The surface covered by the binder was made up of two helical stretches of the target, their neighbouring loops and the C-terminal tail, and it mixed hydrophobic side chains with charged ones and exposed backbone. The target was a MoaD/ThiS family protein from the TACK group, and the binder was a 93-residue helical minibinder. All structures and effects described here were predicted by computation, and none was tested by experiment.

Target sequence: MREPATTDEIYVKVKFTSYLRDLIGRSDAIMKMKDGASVNDLMEILWEKWPIIGKMDLHGEGPIIILLNGKPVGRSVKLNDGDEVELIPPATGG

Starting binder sequence: HRRLRRLFRKAHKAVKKIVAKVRKDDGLDVDAGLAFLKLLPELFVLIGASQALINKAEKYEKRLAKGEDEDIILIFIMQEHEYVKTQVKRIAQ

Folding the sequences together gives this model.
């Protein structure tokens, strides 16, 4: 059961897809963040917890695609309590 | 199809070792990485991948053998394993 959010905290569900899921070893995680946090703030937290995400951002052949509630977004977008963020790692272009 | 499936099974075994070590935060399993990269050019030929991908696999094998570009190569291995897996399923199904 999720605790009620305080005025200064939100909870965001992060979904790991494709081979990122394999590397991390789980399909999702719940991240507690400060109210007002952006997608960029979330990515920084994820890099600290799972360094492979940061390595992928730095060395991958394309950006990690970020879906906020199913819609592609940039990293400056603000997050709200209950948001769902999906990470799609770079794919081979063939 | 038998050759392709056999090679993919070997490649998949190498990737399982790689994933296990990454999950322990122990970096790239270099021996497993080399094993995967050695299989990849023939896998690419069999699925009809581009010559550019074949060349890249050969380049990265040489660099990994020298202890270079481990993070870049790890991401390449994971990305190409997923690509090959998808193509093997299409061809064999």
């Amino acid at each position: 059961m999720r605790e009620p959010a305080t005025t200064d905290e939100i909870y965001v569900k992060v979904k790991f897809t494709s081979y990122l899921r394999d590397l991390i070893g789980r399909s999702d995680a719940i991240m507690k963040m400060k109210d007002g946090a952006s997608v960029n703030d979330l990515m920084e937290i994820l890099w600290e917890k799972w360094p492979i995400i940061g390595k992928m951002d730095l060395h991958g052949e394309g950006p990690i695609i970020i879906l906020l509630n199913g819609k592609p977004v940039g990293r400056s977008v603000k997050l709200n309590d209950g948001d769902e963020v999906e990470l799609i790692p770079p794919a081979t272009g063939g | 199809h038998r050759r392709l499936r056999r090679l993919f099974r070997k490649a998949h075994k190498a990737v399982k070792k790689i994933v296990a070590k990454v999950r322990k935060d122990d970096g790239l399993d270099v021996d497993a990485g080399l094993a995967f990269l050695k299989l990849l050019p023939e896998l690419f030929v069999l699925i009809g991948a581009s010559q550019a991908l074949i060349n890249k696999a050969e380049k990265y094998e040489k660099r990994l053998a020298k202890g270079e570009d481990e993070d870049i190569i790890l991401i390449f291995i994971m990305q190409e394993h997923e690509y090959v897996k998808t193509q093997v399923k299409r061809i064999a199904q």

In the starting design, helix 4 of the binder supplied most of the interface, running from target K55 and H59, past M56, L23 and Y19, to the tail. Binder helix 1 met target D22, L23 and G25, while helix 3 and the loop before it reached target E61 and G94. Each mutant was made from the current lead, initially this design, and compared with it.

D71E appeared detrimental to predicted binding. Binder D71 had rested against target K55 and H59 and formed a salt bridge with K55. The longer glutamate kept that bridge and exchanged the packing against H59 for a hydrogen bond. Since the charge was unchanged, the shorter reach of aspartate probably suited the site better.

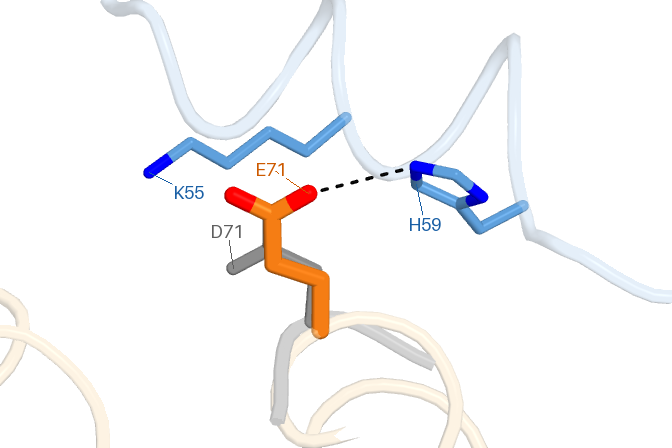
D71E beside target K55 and H59, with the old side chain in gray, the new one in orange and target residues in blue. These views use one predicted model apiece and draw its polar contacts as dashes; only those that persist from model to model count as bonds in the text.

Predicted engagement of the target by the S50T mutant waned sharply. Binder S50, in a loop, had hydrogen-bonded to the backbone of target G94, and with threonine the complex could no longer be modelled reliably. Threonine retains the hydroxyl, so its added methyl branch may have crowded the site or strained the loop.

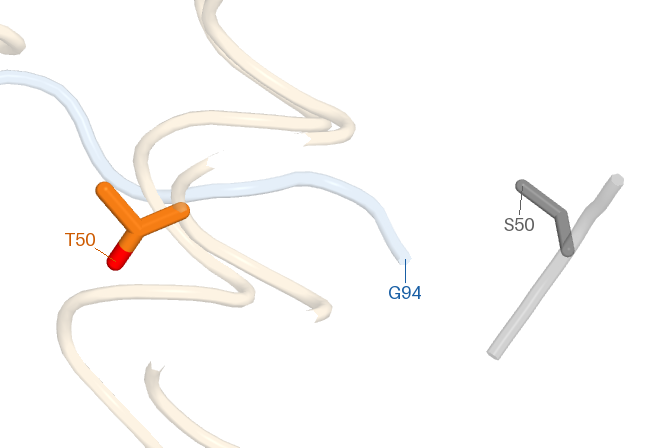
S50T near target G94, with the mutant laid onto the earlier design's pose.

The computed consequence of D71R was weakened binding. Arginine placed a positive charge beside target K55, losing the salt bridge and only grazing that residue. The binder shifted, gaining contacts with target D22, L23 and P51 but losing others, including the bridge from binder K56 to target E61. Together with D71E, this suggested that both charge and length mattered at position 71.

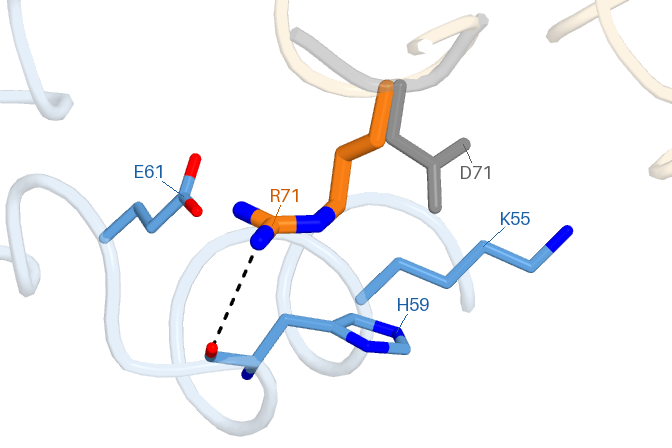
D71R with target K55, H59 and E61, with the old binder laid onto the new pose.

Q79T appeared inconsequential for predicted binding. Binder Q79 had lain against target Y19, P90 and T92, whereas the shorter threonine reached only A91. The salt bridges to target K55 and E61 were also lost, while new contacts formed with target D22, P51 and P90. These changes may have offset one another, and the starting design remained the current lead.

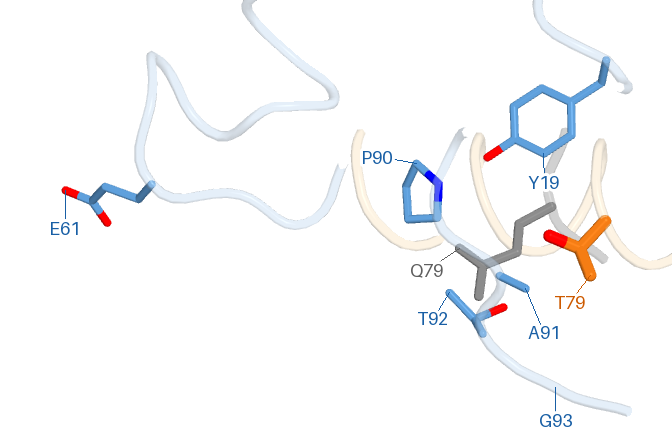
Q79T among target Y19, E61 and residues P90 to G93.

Modelled engagement by the K10E mutant persisted essentially unchanged. Neither lysine nor glutamate at this helix 1 position made a lasting contact with the target, which probably explained why the charge reversal was tolerated.

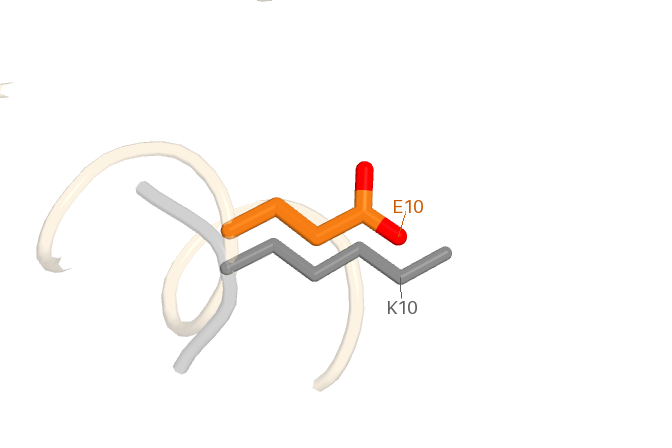
K10E, with no target residue close enough to be drawn.

The predicted consequence of I72K with L74F was greatly weakened binding. On binder helix 4, I72 had leaned on target H59, which lysine only brushed. Binder L74 had lightly touched target I52, and phenylalanine made no stable contact. The lysine's charge or the ring's bulk could have been responsible, but the two mutations were not separated.

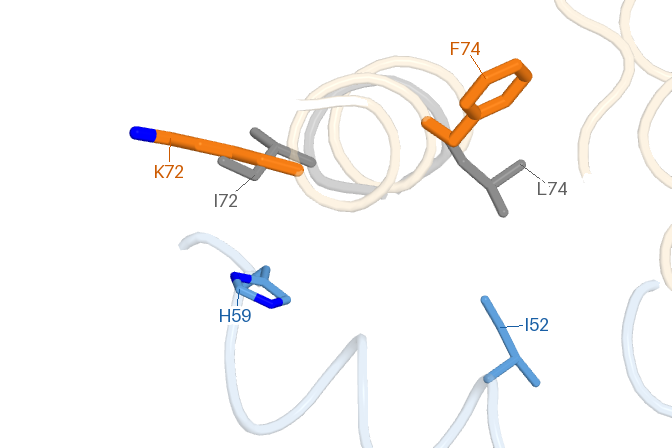
I72K and L74F with target I52 and H59.

M78Q with E82Q appeared detrimental to binding in the model. Binder residue 78 still lay against target Y19 and L23, residue 82 still met Y19, and contacts were even added elsewhere with target L23 and I52. The contacts therefore did not explain the decline. A polar amide may have suited the hydrophobic Y19 and L23 less well than methionine, although the loss of charge at position 82 could also have contributed.

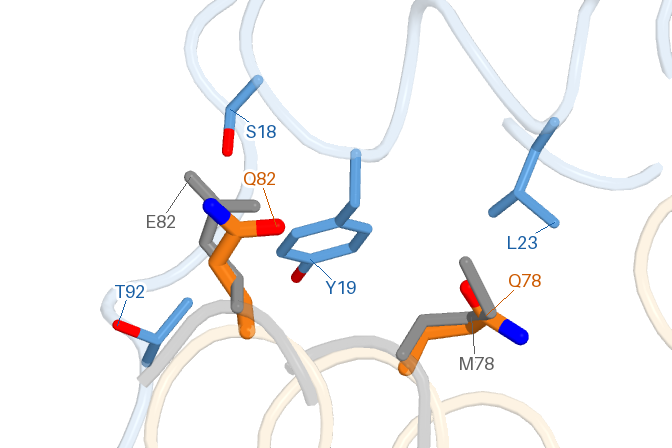
M78Q and E82Q with target S18, Y19, L23 and T92.

Predicted engagement by the Q79M mutant intensified. Methionine kept the glutamine's contacts with target Y19 and P90, gave up T92, and added E61 and A91; binder V19 also came to rest against target D22. A flexible, nonpolar chain plausibly fitted between the tyrosine and proline rings better than an amide, while offering reach that threonine lacked. This mutant became the current lead.

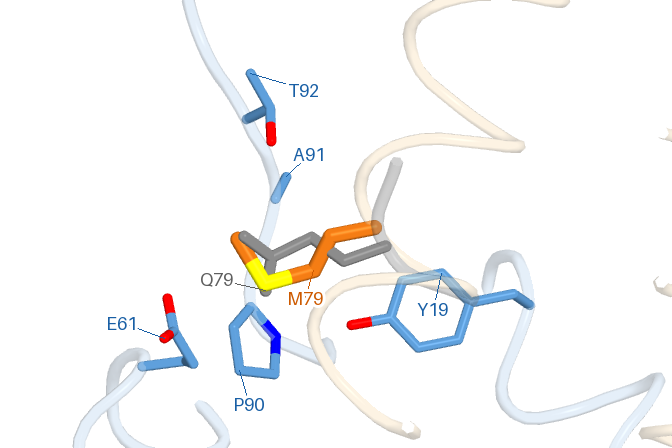
Q79M among target Y19, E61, P90, A91 and T92.

The computed consequence of K56H with M78I was a severe weakening of binding. Binder K56 had formed the salt bridge with target E61, and M78 had covered target Y19 and L23, but the mutant yielded no dependable arrangement of the two chains. Histidine is shorter than lysine and mostly uncharged, and isoleucine branches close to the backbone, so either mutation could have disrupted the interface.

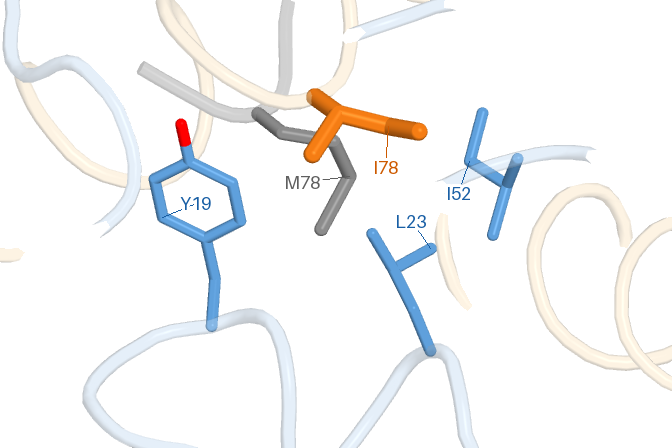
M78I with target Y19, L23 and I52.

R23K appeared detrimental to predicted binding. Binder R23, on helix 1, had hydrogen-bonded to the backbone of target D22 and lain against G25. Lysine only skimmed target D22, L23 and G25, and a new contact between binder I75 and target H59 did not compensate. Positive charge alone was apparently insufficient, and the reach and hydrogen-bonding geometry of the guanidinium group probably mattered.

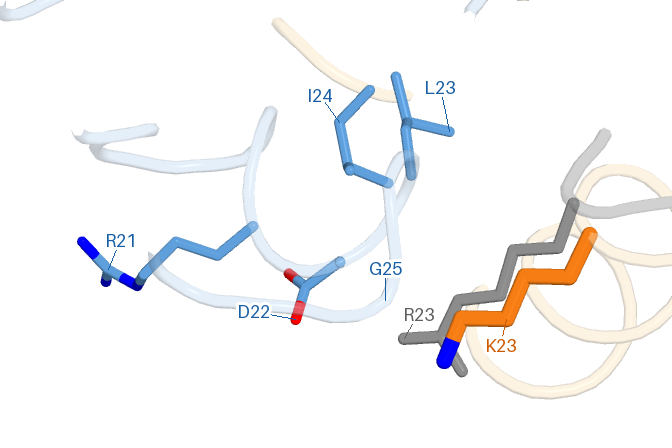
R23K beside target residues R21 to G25.

Modelled engagement by the R23Y and Y83H double mutant fell steeply, and its position on the target became uncertain. The mutations replaced the arginine that bonded to the backbone of target D22 and the tyrosine that lay against target T92. Loss of the arginine was a plausible cause given R23K, but the smaller ring at binder position 83 may have shared responsibility.

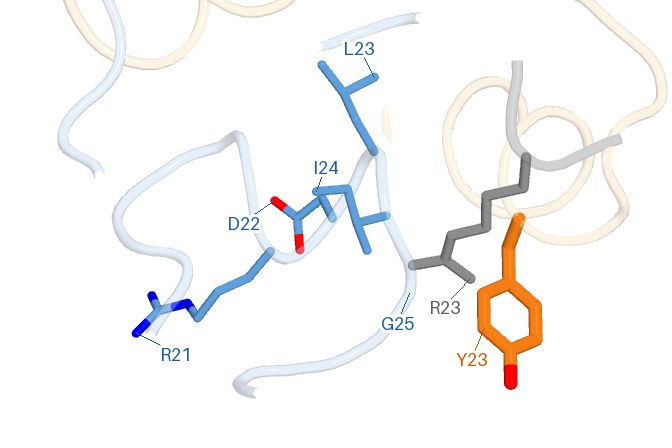
R23Y beside target residues R21 to G25.

The predicted consequence of K24E with A35E was strengthened binding. Neither position, on binder helices 1 and 2 respectively, contacted the target steadily before or after mutation. Elsewhere, binder D26 settled against target P51 and formed a backbone hydrogen bond with K55, and binder E82 hydrogen-bonded to target S18. The added negative charge may have acted indirectly, perhaps by adjusting the loop after helix 1, though neither mutation could be credited alone. Both joined Q79M in the current lead.

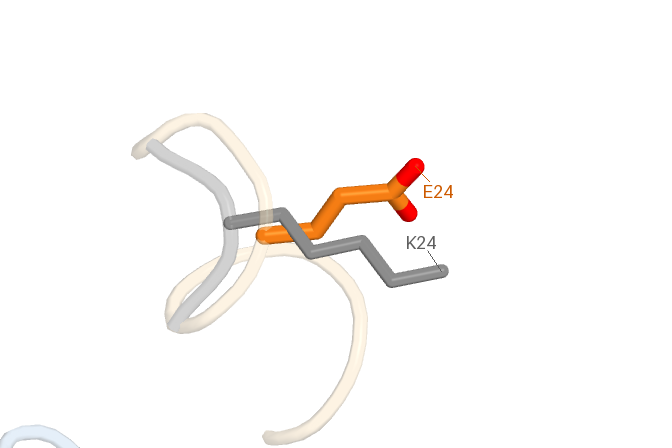
K24E, with no target residue near enough to be shown.

V22I with R23Y appeared strongly detrimental to predicted binding. Binder V22 had nestled against target L23 and I52, next to the hydrogen bond from R23 to target D22, and the mutant could not be placed with any certainty. Both mutants containing R23Y had thus fared badly, which was consistent with a need for arginine but left the effect of the larger isoleucine unresolved.

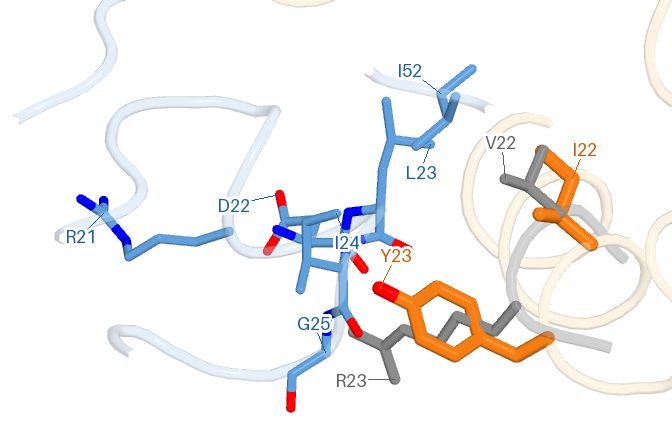
R23Y and V22I with target R21 to G25 and I52, with the mutant laid onto the earlier design's pose.

Computed engagement by the D71E and M79F double mutant waned markedly. This time E71 touched only target H59, without the bridge to K55. Phenylalanine met target Y19, A91 and T92 but lost the methionine's contact with P90. Binder D25 took over from D26 at target P51 and K55, binder L53 left target T92, and binder E82 approached the like-charged target D22. D71E had already been unfavorable alone, so the rigid ring may have added to the decline, but its share was uncertain.

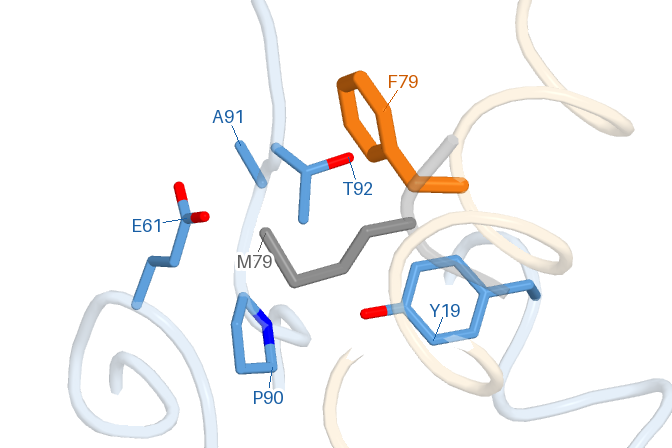
M79F among target Y19, E61, P90, A91 and T92.

The modelled consequence of E70Q was preserved binding. This helix 4 position made no sustained contact with the target as either acid or amide. The hydrogen bond from binder E82 to target S18 disappeared without evident cost, suggesting that it contributed little.

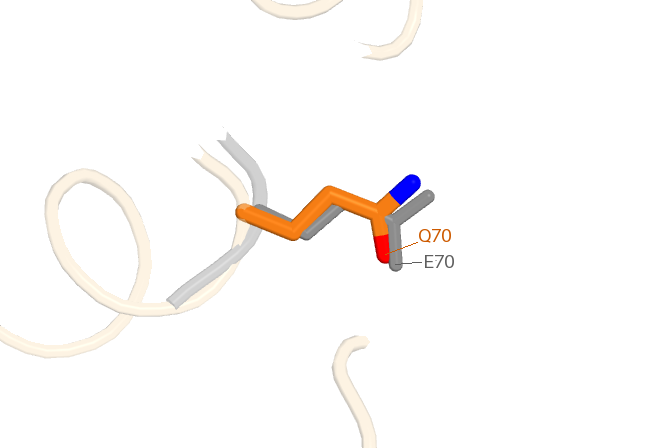
E70Q, with no target residue close enough to be drawn.

G27K likewise appeared inconsequential for predicted binding. The glycine, in the binder loop after helix 1, had no regular contact with the target, and lysine only grazed target K55. The two positive charges were presumably free to avoid each other. Neither this mutation nor E70Q was carried forward.

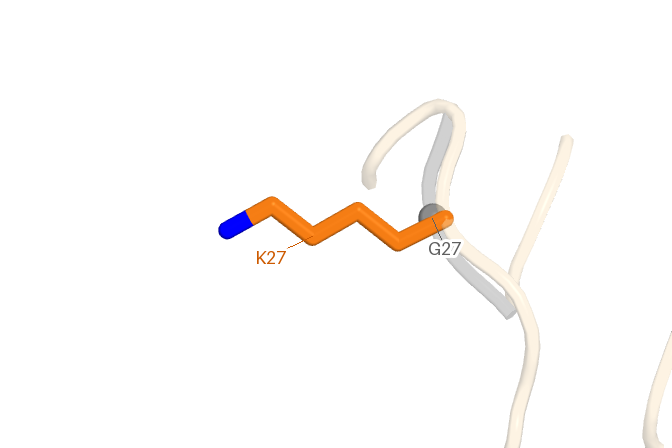
G27K, with no target residue near enough to be shown.

Predicted engagement by the I72Q mutant intensified. Isoleucine had rested on target H59, whereas glutamine made only light contact with H59 and E61, and the bond from binder E82 to target S18 was again lost. These contacts did not account for the gain. A neutral polar side chain may have suited this polar edge better than a hydrophobic one; lysine had been tried here only alongside L74F, so it offered no clean comparison. I72Q was added to the current lead.

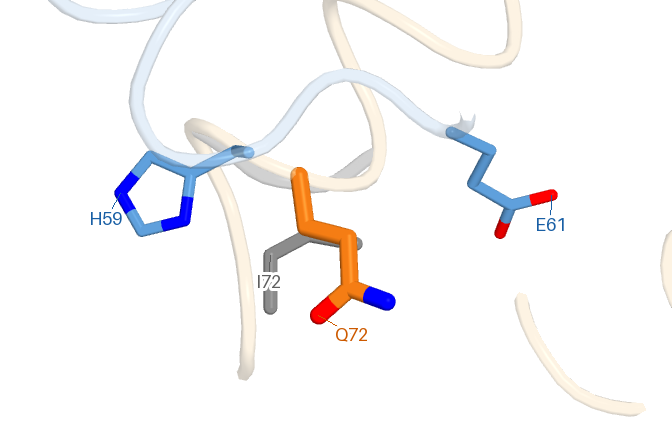
I72Q with target H59 and E61.

The computed consequence of E80Q was preserved binding. Like the glutamate, glutamine at this helix 4 position lay against target T92 and hydrogen-bonded to it, so the interaction seemed not to require a negative charge. The current lead kept E80.

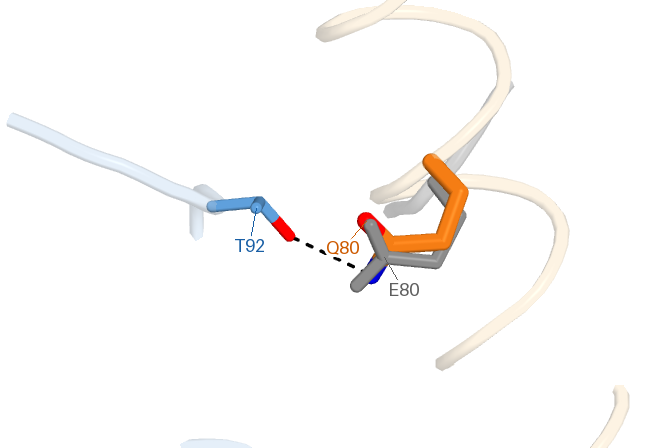
E80Q with target T92.

The best design overall therefore carried K24E, A35E, I72Q and Q79M. It was predicted to bind far better than the starting design, and its interface was modelled with confidence.

Final binder sequence: HRRLRRLFRKAHKAVKKIVAKVREDDGLDVDAGLEFLKLLPELFVLIGASQALINKAEKYEKRLAKGEDEDQILIFIMMEHEYVKTQVKRIAQ

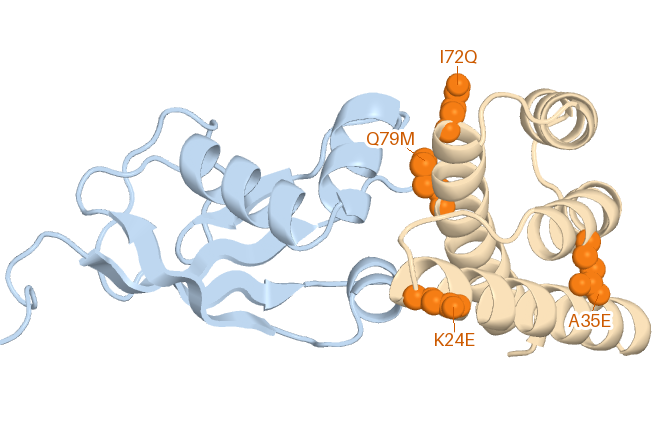
The final complex, with the target in pale blue, the binder in pale orange and the side chains that differ from the start as orange spheres.

Taken together, the predictions favored a nonpolar centre on binder helix 4, with flexible methionines at positions 78 and 79 covering target Y19, L23, P90 and A91. Binder V22, L74 and I75 extended this surface over target L23, I52 and M56. Around it, the favored polar contacts were a short acid at position 71 for target K55, arginine at 23 for the backbone of target D22, and lysine at 56 for target E61, which binder Y60 also hydrogen-bonded. The target's tail was met by binder L53, Y83 and either an acid or an amide at 80. Neutral glutamine was preferred to isoleucine at 72, and the paired glutamates at 24 and 35 were favored despite making no steady contact.

The predictions argued against lengthening or reversing the acid at 71, replacing the arginine at 23, and introducing threonine at 50, even though the serine's bond to target G94 was not among the final contacts. The case against aromatic rings at 23, 74 and 79, histidine at 56 or 83, lysine at 72, isoleucine at 22 or 78, and glutamine at 78 or 82 was less certain, because each was examined only alongside another mutation.